An asparagine on a strand of the target offered the binder both its backbone and its side chain for hydrogen bonding, right beside an arginine. The target was a DUF1697 domain-containing protein from Chloroflexi bacterium HGW-Chloroflexi-10.

Target sequence: MEGGGMNSYVILMRGINVGGKNKIPMAELKLHHEELGFESVVTYIQSGNVVLRSDLDAEALSAKIEDMLPKKFTLNSSIIRVVALEYETFKKIVMQAPKEFGEDIANYRYNVIFLMNFSTTKAMEQIDARQGVDEVWQGDKAIYYRNSIPNASKSHLSKITQQPIYQFITIRNWNTTTKLLQLLEEHKI

Starting minibinder, with 66 residues and three helices: SVEDFSEEEQFALAALLREMYRAIERRRESSGGDDDDDDEGADAVLSVIFQIMDMFDWDLDQLLAP

This is the structural model for those sequences.
């Protein structure tokens, strides 16, 4: 299998459309990805999720997008980070979620922590799940986190943003994560 | 439904939720920080903030990113 063939990717962006800063309309995000030569571009919600096809590898793809964003958009202050995940990698992250993950939405909120060239083992060292409130599972390529809805104010999930690891992660809820896999499946070749 | 809100309206709402969250955070810090103690008013407001976040599938970065 030649590695230069077209692959399907999920692109996750951290730092766009945050609290009224780094405002990027989804239609413009799509347009500028298409102008870079990416194929079958689909955007999903304002947190910055893109599905596309490209013959670039993941590192080249994320670098190209990170270079494009400040050239095409007026960005206020935050460094925008981009992670590109090839279809098979993203599919494994979804399929390897803990048993019954995402199934009790009446009682829990579910999140996936995606890593940018950083090991899940080292990331777990900086995560302090609160007993009785939070549950965390280390995966191969992602970390799975759920917290109690009645006790959401006591969760330690938000404290992750105070840790050095935060510069190397982006977090998506489970609904967004599974929707992105659905979009990849609809656009795979 | 949430689909009735324009992209501009969603950006404004996210900014409002962030300001409310930060106000609660400052109050909790003034009261001695991260305790499991009862601040039922803050808990109620946070519950509403997170319910709204759920409606839009928004992630914690909307509240917490620098």
């Amino acid at each position: 299998m030649e590695g230069g063939g077209m692959n399907s990717y999920v692109i996750l962006m951290r730092g766009i459309n945050v609290g009224g800063k780094n405002k990027i309309p989804m239609a413009e995000l799509k347009l500028h990805h298409e102008e870079l030569g990416f194929e079958s571009v689909v955007t999903y919600i304002q947190s910055g999720n893109v599905v596309l096809r490209s013959d670039l590898d993941a590192e080249a793809l994320s670098a190209k997008i990170e270079d494009m964003l400040p050239k095409k958009f007026t960005l206020n202050s935050s460094i925008i980070r981009v992670v590109a995940l090839e279809y098979e990698t993203f599919k494994k992250i979804v399929m390897q979620a803990p048993k019954e993950f995402g199934e009790d939405i009446a009682n829990y909120r579910y999140n996936v922590i995606f890593l940018m060239n950083f090991s899940t083992t080292k990331a777990m060292e900086q995560i302090d799940a609160r007993q009785g409130v939070d549950e965390v599972w280390q995966g191969d390529k992602a970390i799975y986190y759920r917290n109690s809805i009645p006790n959401a104010s006591k969760s330690h999930l938000s404290k992750i943003t105070q840790q050095p690891i935060y510069q190397f992660i982006t977090i998506r809820n489970w609904n967004t994560t599974t929707k992105l896999l659905q979009l990849l499946e609809e656009h795979k070749i | 439904s949430v689909e009735d809100f324009s992209e501009e309206e969603q950006f404004a709402l996210a900014a409002l939720l962030r300001e409310m969250y930060r106000a609660i955070e400052r109050r909790r810090e003034s009261s001695g920080g991260d305790d499991d103690d009862d601040d039922e008013g803050a808990d109620a407001v946070l519950s509403v903030i997170f319910q709204i976040m759920d409606m839009f599938d928004w992630d914690l970065d909307q509240l917490l990113a620098p």

That asparagine, target N173, met the loop between the binder's second and third helices. All structures and binding effects here are a model's estimates, presumably sensible but never measured.

## Trial 1: Positions 57 and 61

D57->T and D61->Y replaced two binder aspartates. Loop residue D57 had hydrogen-bonded to target N173 and N175, and D61, in helix 3, to target Y166. The predicted effect was negative. T57 lay against target I45 and T176, and Y61 against target R14 and Y166, but this packing probably could not replace the hydrogen bonds.

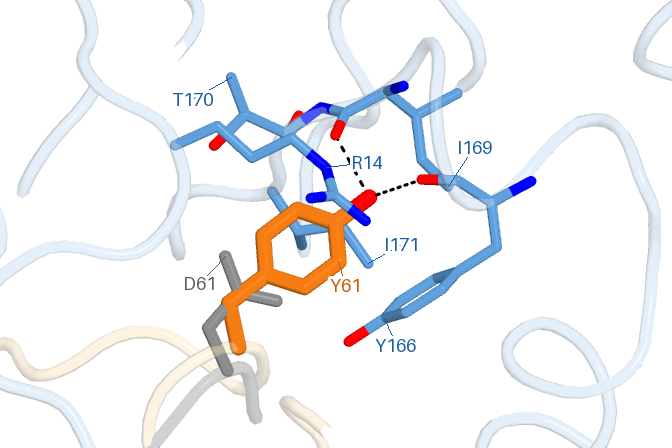
D61->Y near target R14 and Y166, with the old side chain gray, the new one orange and target residues blue. Each close-up shows one of several predicted models, with close polar atoms joined by dashes; only those that persist from model to model count as bonds in the text.

## Trial 2: Positions 10 and 59

Q10->L changed a helix 1 residue that grazed target Q46, and D59->T a loop residue bonded to both backbone and side chain of target N173. The pair was expected to reduce affinity. L10 packed against target Q46, while T59 bonded to the backbone of target I171. Losing the bonds to target N173 may have outweighed both gains.

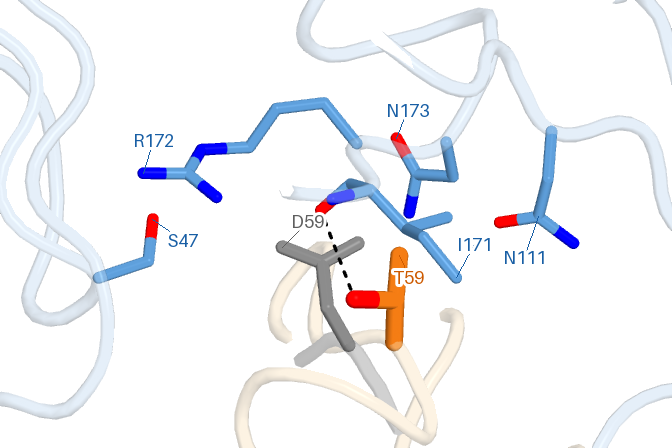
D59->T beside target I171, R172 and N173.

## Trial 3: Positions 7 and 50

E7->D shortened a helix 1 side chain that reached target P25 and M26; F50->P removed a helix 2 ring from target R109 and A152. By the score, the variant was far inferior. D7 switched to target Q46, and P50 hardly reached target R109. Proline may also have strained the helix.

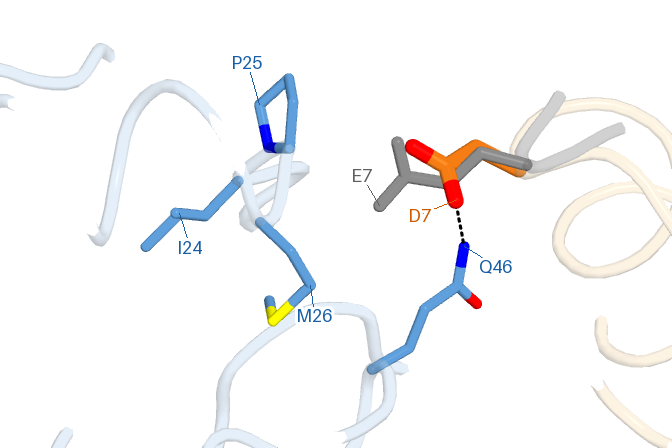
E7->D with target P25, M26 and Q46.

## Trial 4: Positions 10 and 59 again

Q10->N and D59->F revisited the residues facing target Q46 and N173. The model rated this design less likely to bind. The binder shifted, with N10 bonding to target Q46 and F59 settling against target L157, Y166 and I171. Like threonine, phenylalanine gave up position 59's bonds to target N173, a plausible shared cost.

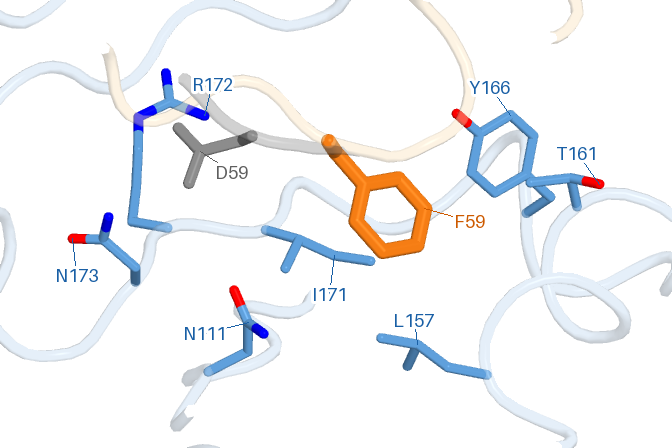
D59->F among target L157, Y166, I171 and N173.

## Trial 5: Positions 14, 59 and 61

A14->T altered a helix 1 residue skimming target Q46. D59->E and D61->E lengthened the acids bonded to target N173 and Y166. Together they were predicted to boost binding, and this became the current lead.

E59 kept the bonds to target N173 and added one to T176. E61 gained hydrogen bonds to target T170 and I171 and a salt bridge to target R172. T14 made only glancing contacts, so the acids' longer reach seemed the likeliest explanation, though no substitution was isolated.

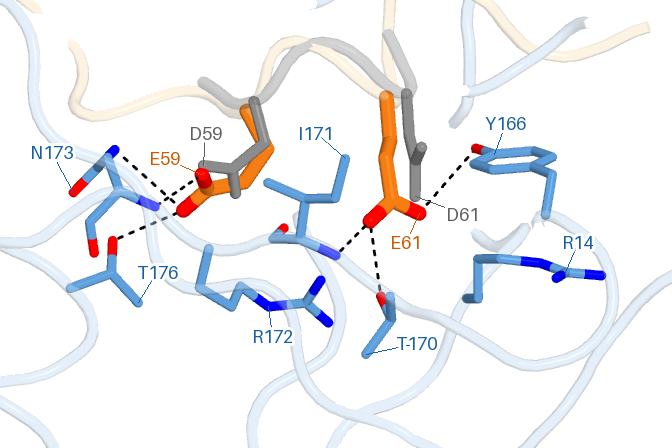
D61->E and D59->E with target Y166, T170, R172 and N173.

## Trial 6: Positions 7 and 57

E7->D and D57->E swapped acid lengths at the contacts with target P25 and M26 and with target N173 and N175. The result was inferior to the current lead by the score. D7 had no stable partner, and E57 only brushed target Y44 and I45. With charge unchanged, fit was the probable cause.

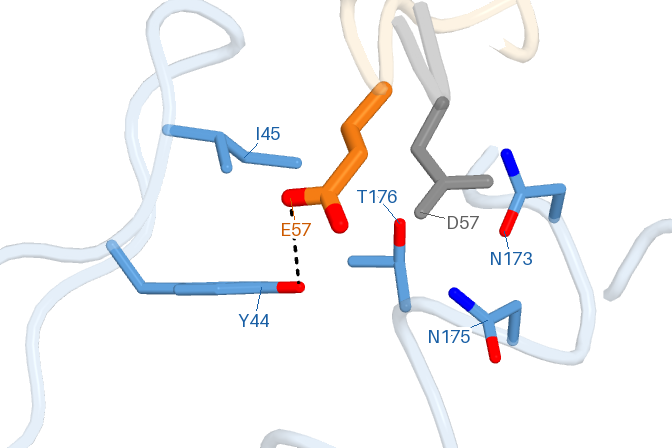
D57->E near target Y44, I45, N173 and N175.

## Trial 7: Positions 11, 50 and 66

F11->W enlarged a helix 1 ring lying on target N17, G20, K21 and K23. With it came F50->Y, over target R109 and A152, and P66->D, at the tail loosely touching target K21. Predicted binding was essentially unchanged, and the current lead stayed. W11 hydrogen-bonded to target N17 and Y50 kept the old packing, but binder E8 lost its salt bridge to target K23. Gains and losses may have cancelled.

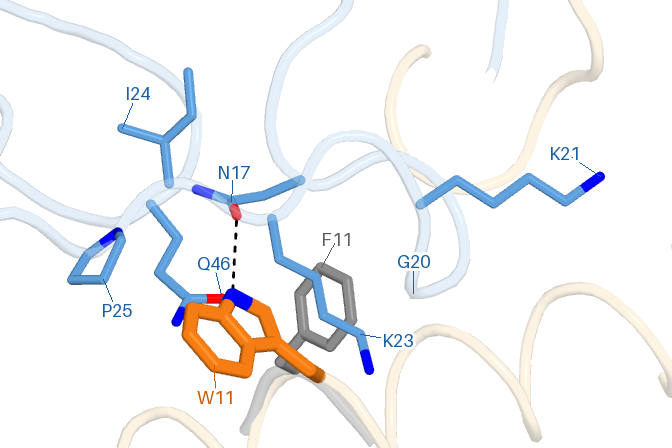
F11->W with target N17, K23 and P25.

## Trial 8: Positions 7, 21 and 65

The substitutions were E7->I, Y21->T and A65->T. E7 had bonded to the backbone of target M26, and Y21, also in helix 1, to target S158; tail residue A65 had touched target V18. The set was predicted to diminish binding. All three replacements made little or no contact, suggesting that the lost hydrogen bonds mattered.

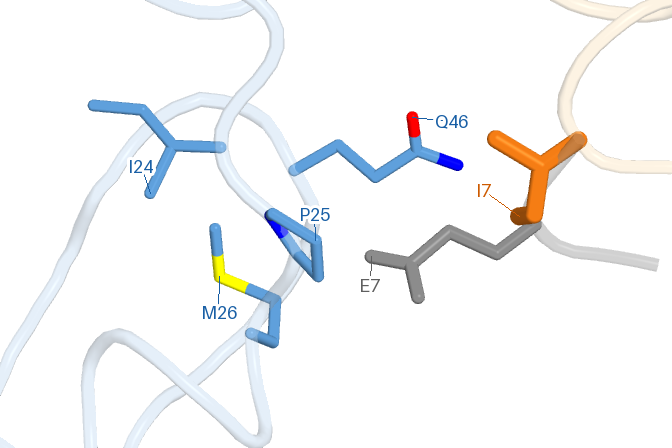
E7->I near target P25, M26 and Q46.

## Trial 9: Positions 50, 57 and 59

F50->A removed the ring on target R109, while D57->E and E59->K altered both loop residues bonded to target N173. The predicted effect was strongly negative. The model could not place the binder reliably, leaving no contacts to interpret. Repulsion between the lysine and target R172 was one possible cause, lost aromatic packing another.

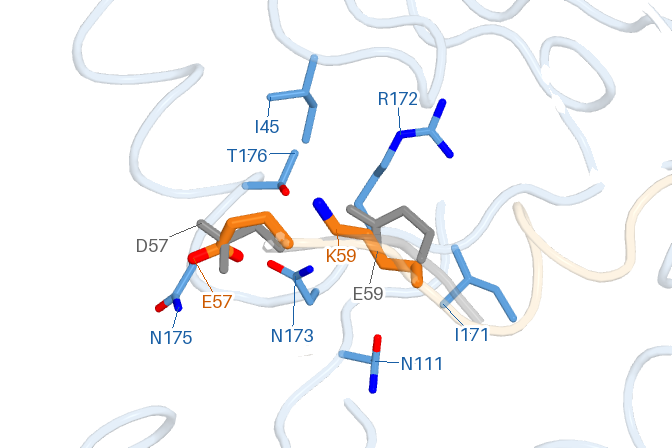
E59->K and D57->E, laid onto the earlier design's pose, near target R172, N173 and N175.

## Trial 10: Positions 11 and 46

F11->W returned at the target loop holding N17 and K23, joined by L46->F in helix 2, where leucine had touched target S153. The pair was expected to enhance affinity and entered the current lead.

W11 bonded to target N17 and packed against target K23 and P25, F46 stayed on target S153, and binder L64 gained backbone bonds to target T161 and Q162. Tryptophan had made the same contacts in trial 7 without a net gain, so the accompanying substitutions probably made the difference.

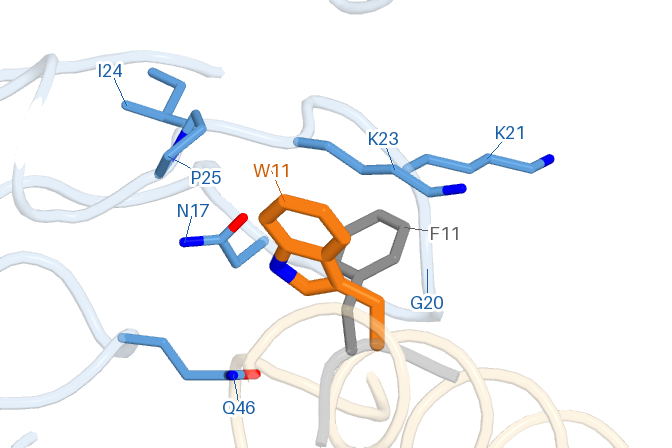
F11->W against target N17, K23 and P25.

## Trial 11: Positions 10 and 60

Q10->P replaced a residue now resting on target Q46, and L60->Y a helix 3 leucine on target L157 and S158. By the model, this design was much less likely to bind. Y60 bonded to the backbone of target S158, but P10 lost contact and neighbouring W11 lost its bond to target N17. Proline plausibly disturbed helix 1, though tyrosine's bulk could also have contributed.

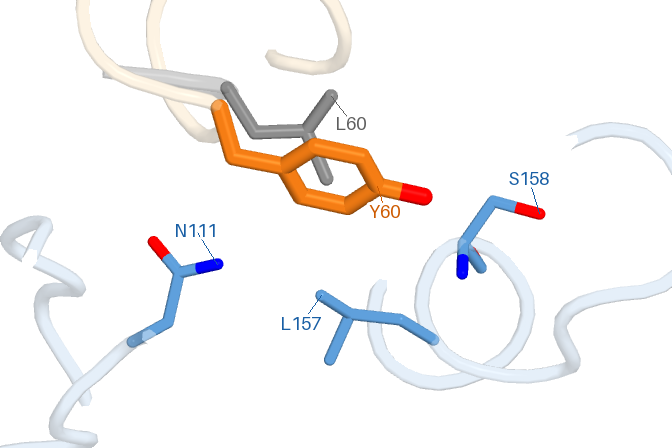
L60->Y beside target N111, L157 and S158.

## Trial 12: Positions 43, 57 and 64

D43->S changed a helix 2 partner of target S153, D57->E the partner of target N173 and N175, and L64->I a helix 3 residue on target S158 and T161. They were expected to reduce affinity sharply. S43 kept its bond, E57 turned to target Y44, and I64 lacked the backbone bonds to target T161 and Q162. Either of the last two changes could explain the drop.

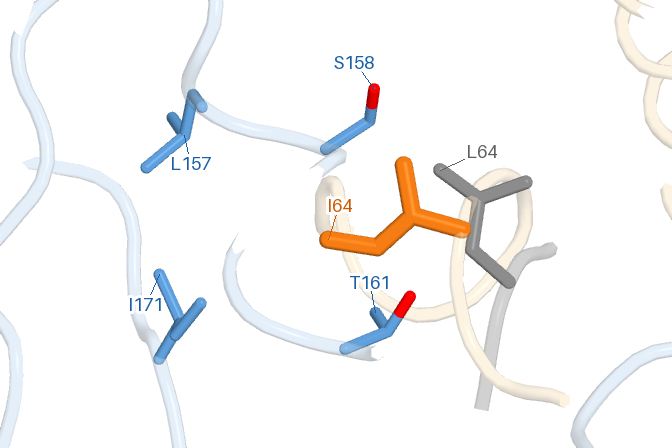
L64->I with target L157, S158 and T161.

## Trial 13: Positions 18, 46 and 58

R18->S, F46->L and W58->Q shrank three binder side chains. R18 had rested on target G19, F46 on target S153, and W58 lightly on target Q46 and N173. The predicted effect was negative. S18 barely reached target G19, while L46 still packed. Binder D57 lost both hydrogen bonds, perhaps because W58 had supported their shared loop.

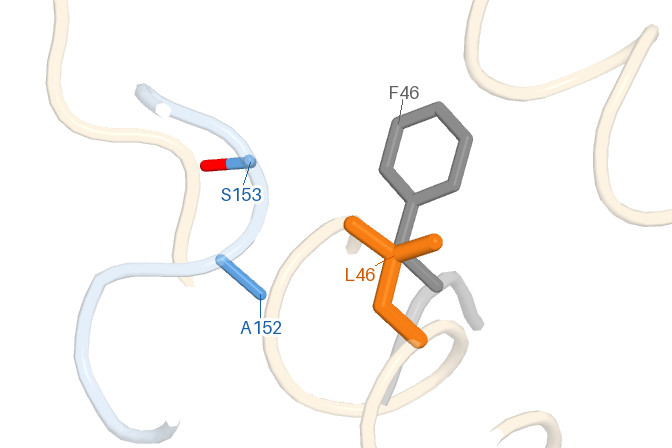
F46->L beside target A152 and S153.

## Trial 14: Positions 15, 38 and 62

A15->T, D38->Y and Q62->Y came together. A15 had skimmed target G19 and G20, loop residue D38 had paired with target K154, and Q62 had made a backbone bond to target G19. The score ranked the variant far inferior. T15 and Y62 found new bonds to the target backbone, but the salt bridge and the bond to target G19 disappeared. Those losses, or crowding at the target's glycine-rich loop, may have been responsible.

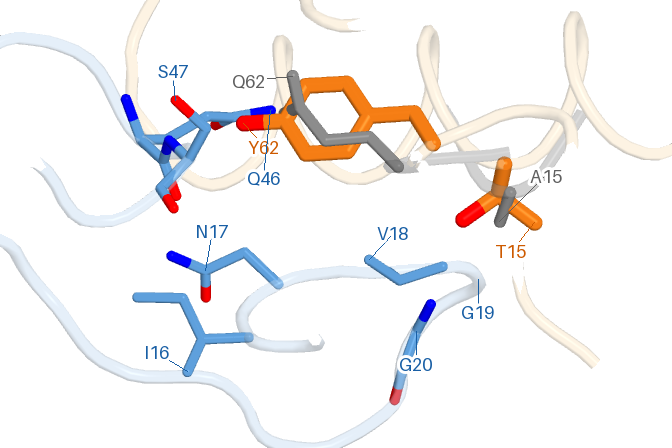
Q62->Y and A15->T around target V18, G19, G20, Q46 and S47.

## Trial 15: Positions 35, 60 and 65

D35->Q neutralized a loop acid paired with target R130. L60->I reshaped the contact with target L157 and S158, and A65->R enlarged a residue on target V18 and Y166. The combination was predicted to diminish binding. Q35 lost contact and I60 kept only target L157. R65 bonded to target T161, but binder E61 let go of target Y166, so the losses likely exceeded the gains.

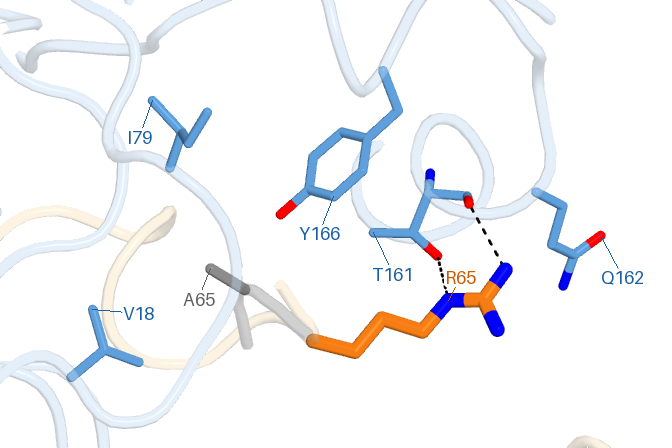
A65->R near target V18, T161 and Y166.

## The design and the site

The best design came from trial 10. It carried F11->W, A14->T, L46->F, D59->E and D61->E, had a confidently modelled interface, and was superior to the start by the score.

Final sequence: SVEDFSEEEQWALTALLREMYRAIERRRESSGGDDDDDDEGADAVFSVIFQIMDMFDWELEQLLAP

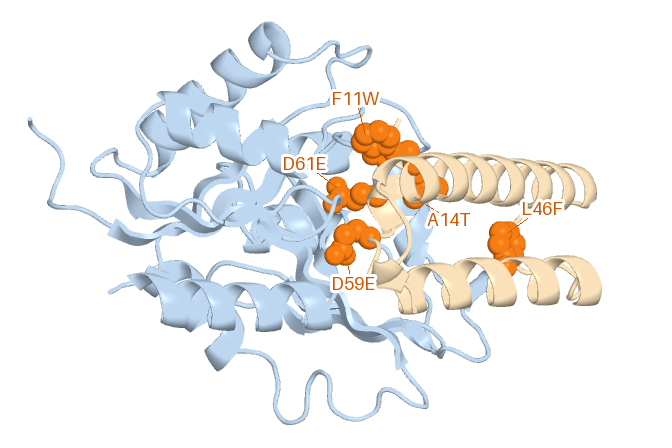
The final complex, with the target pale blue, the binder pale orange and side chains that differ from the start as orange spheres.

The predictions favored glutamates at binder positions 59 and 61, reaching the target strand from T170 to N173, alongside the shorter aspartate at 57. They also favored aromatic rings at binder positions 11, 46 and 50, against target N17, S153 and R109 respectively. Designs fared best when they kept glutamate at 7, leucines at 60 and 64, and loop acids facing target R130 and K154.

The model disfavored variants with prolines in the helices, replacements of binder D57 or a non-acidic residue at 59, and new contacts often failed to make up for lost polar ones. Because substitutions always came in groups, each of these preferences remained an inference.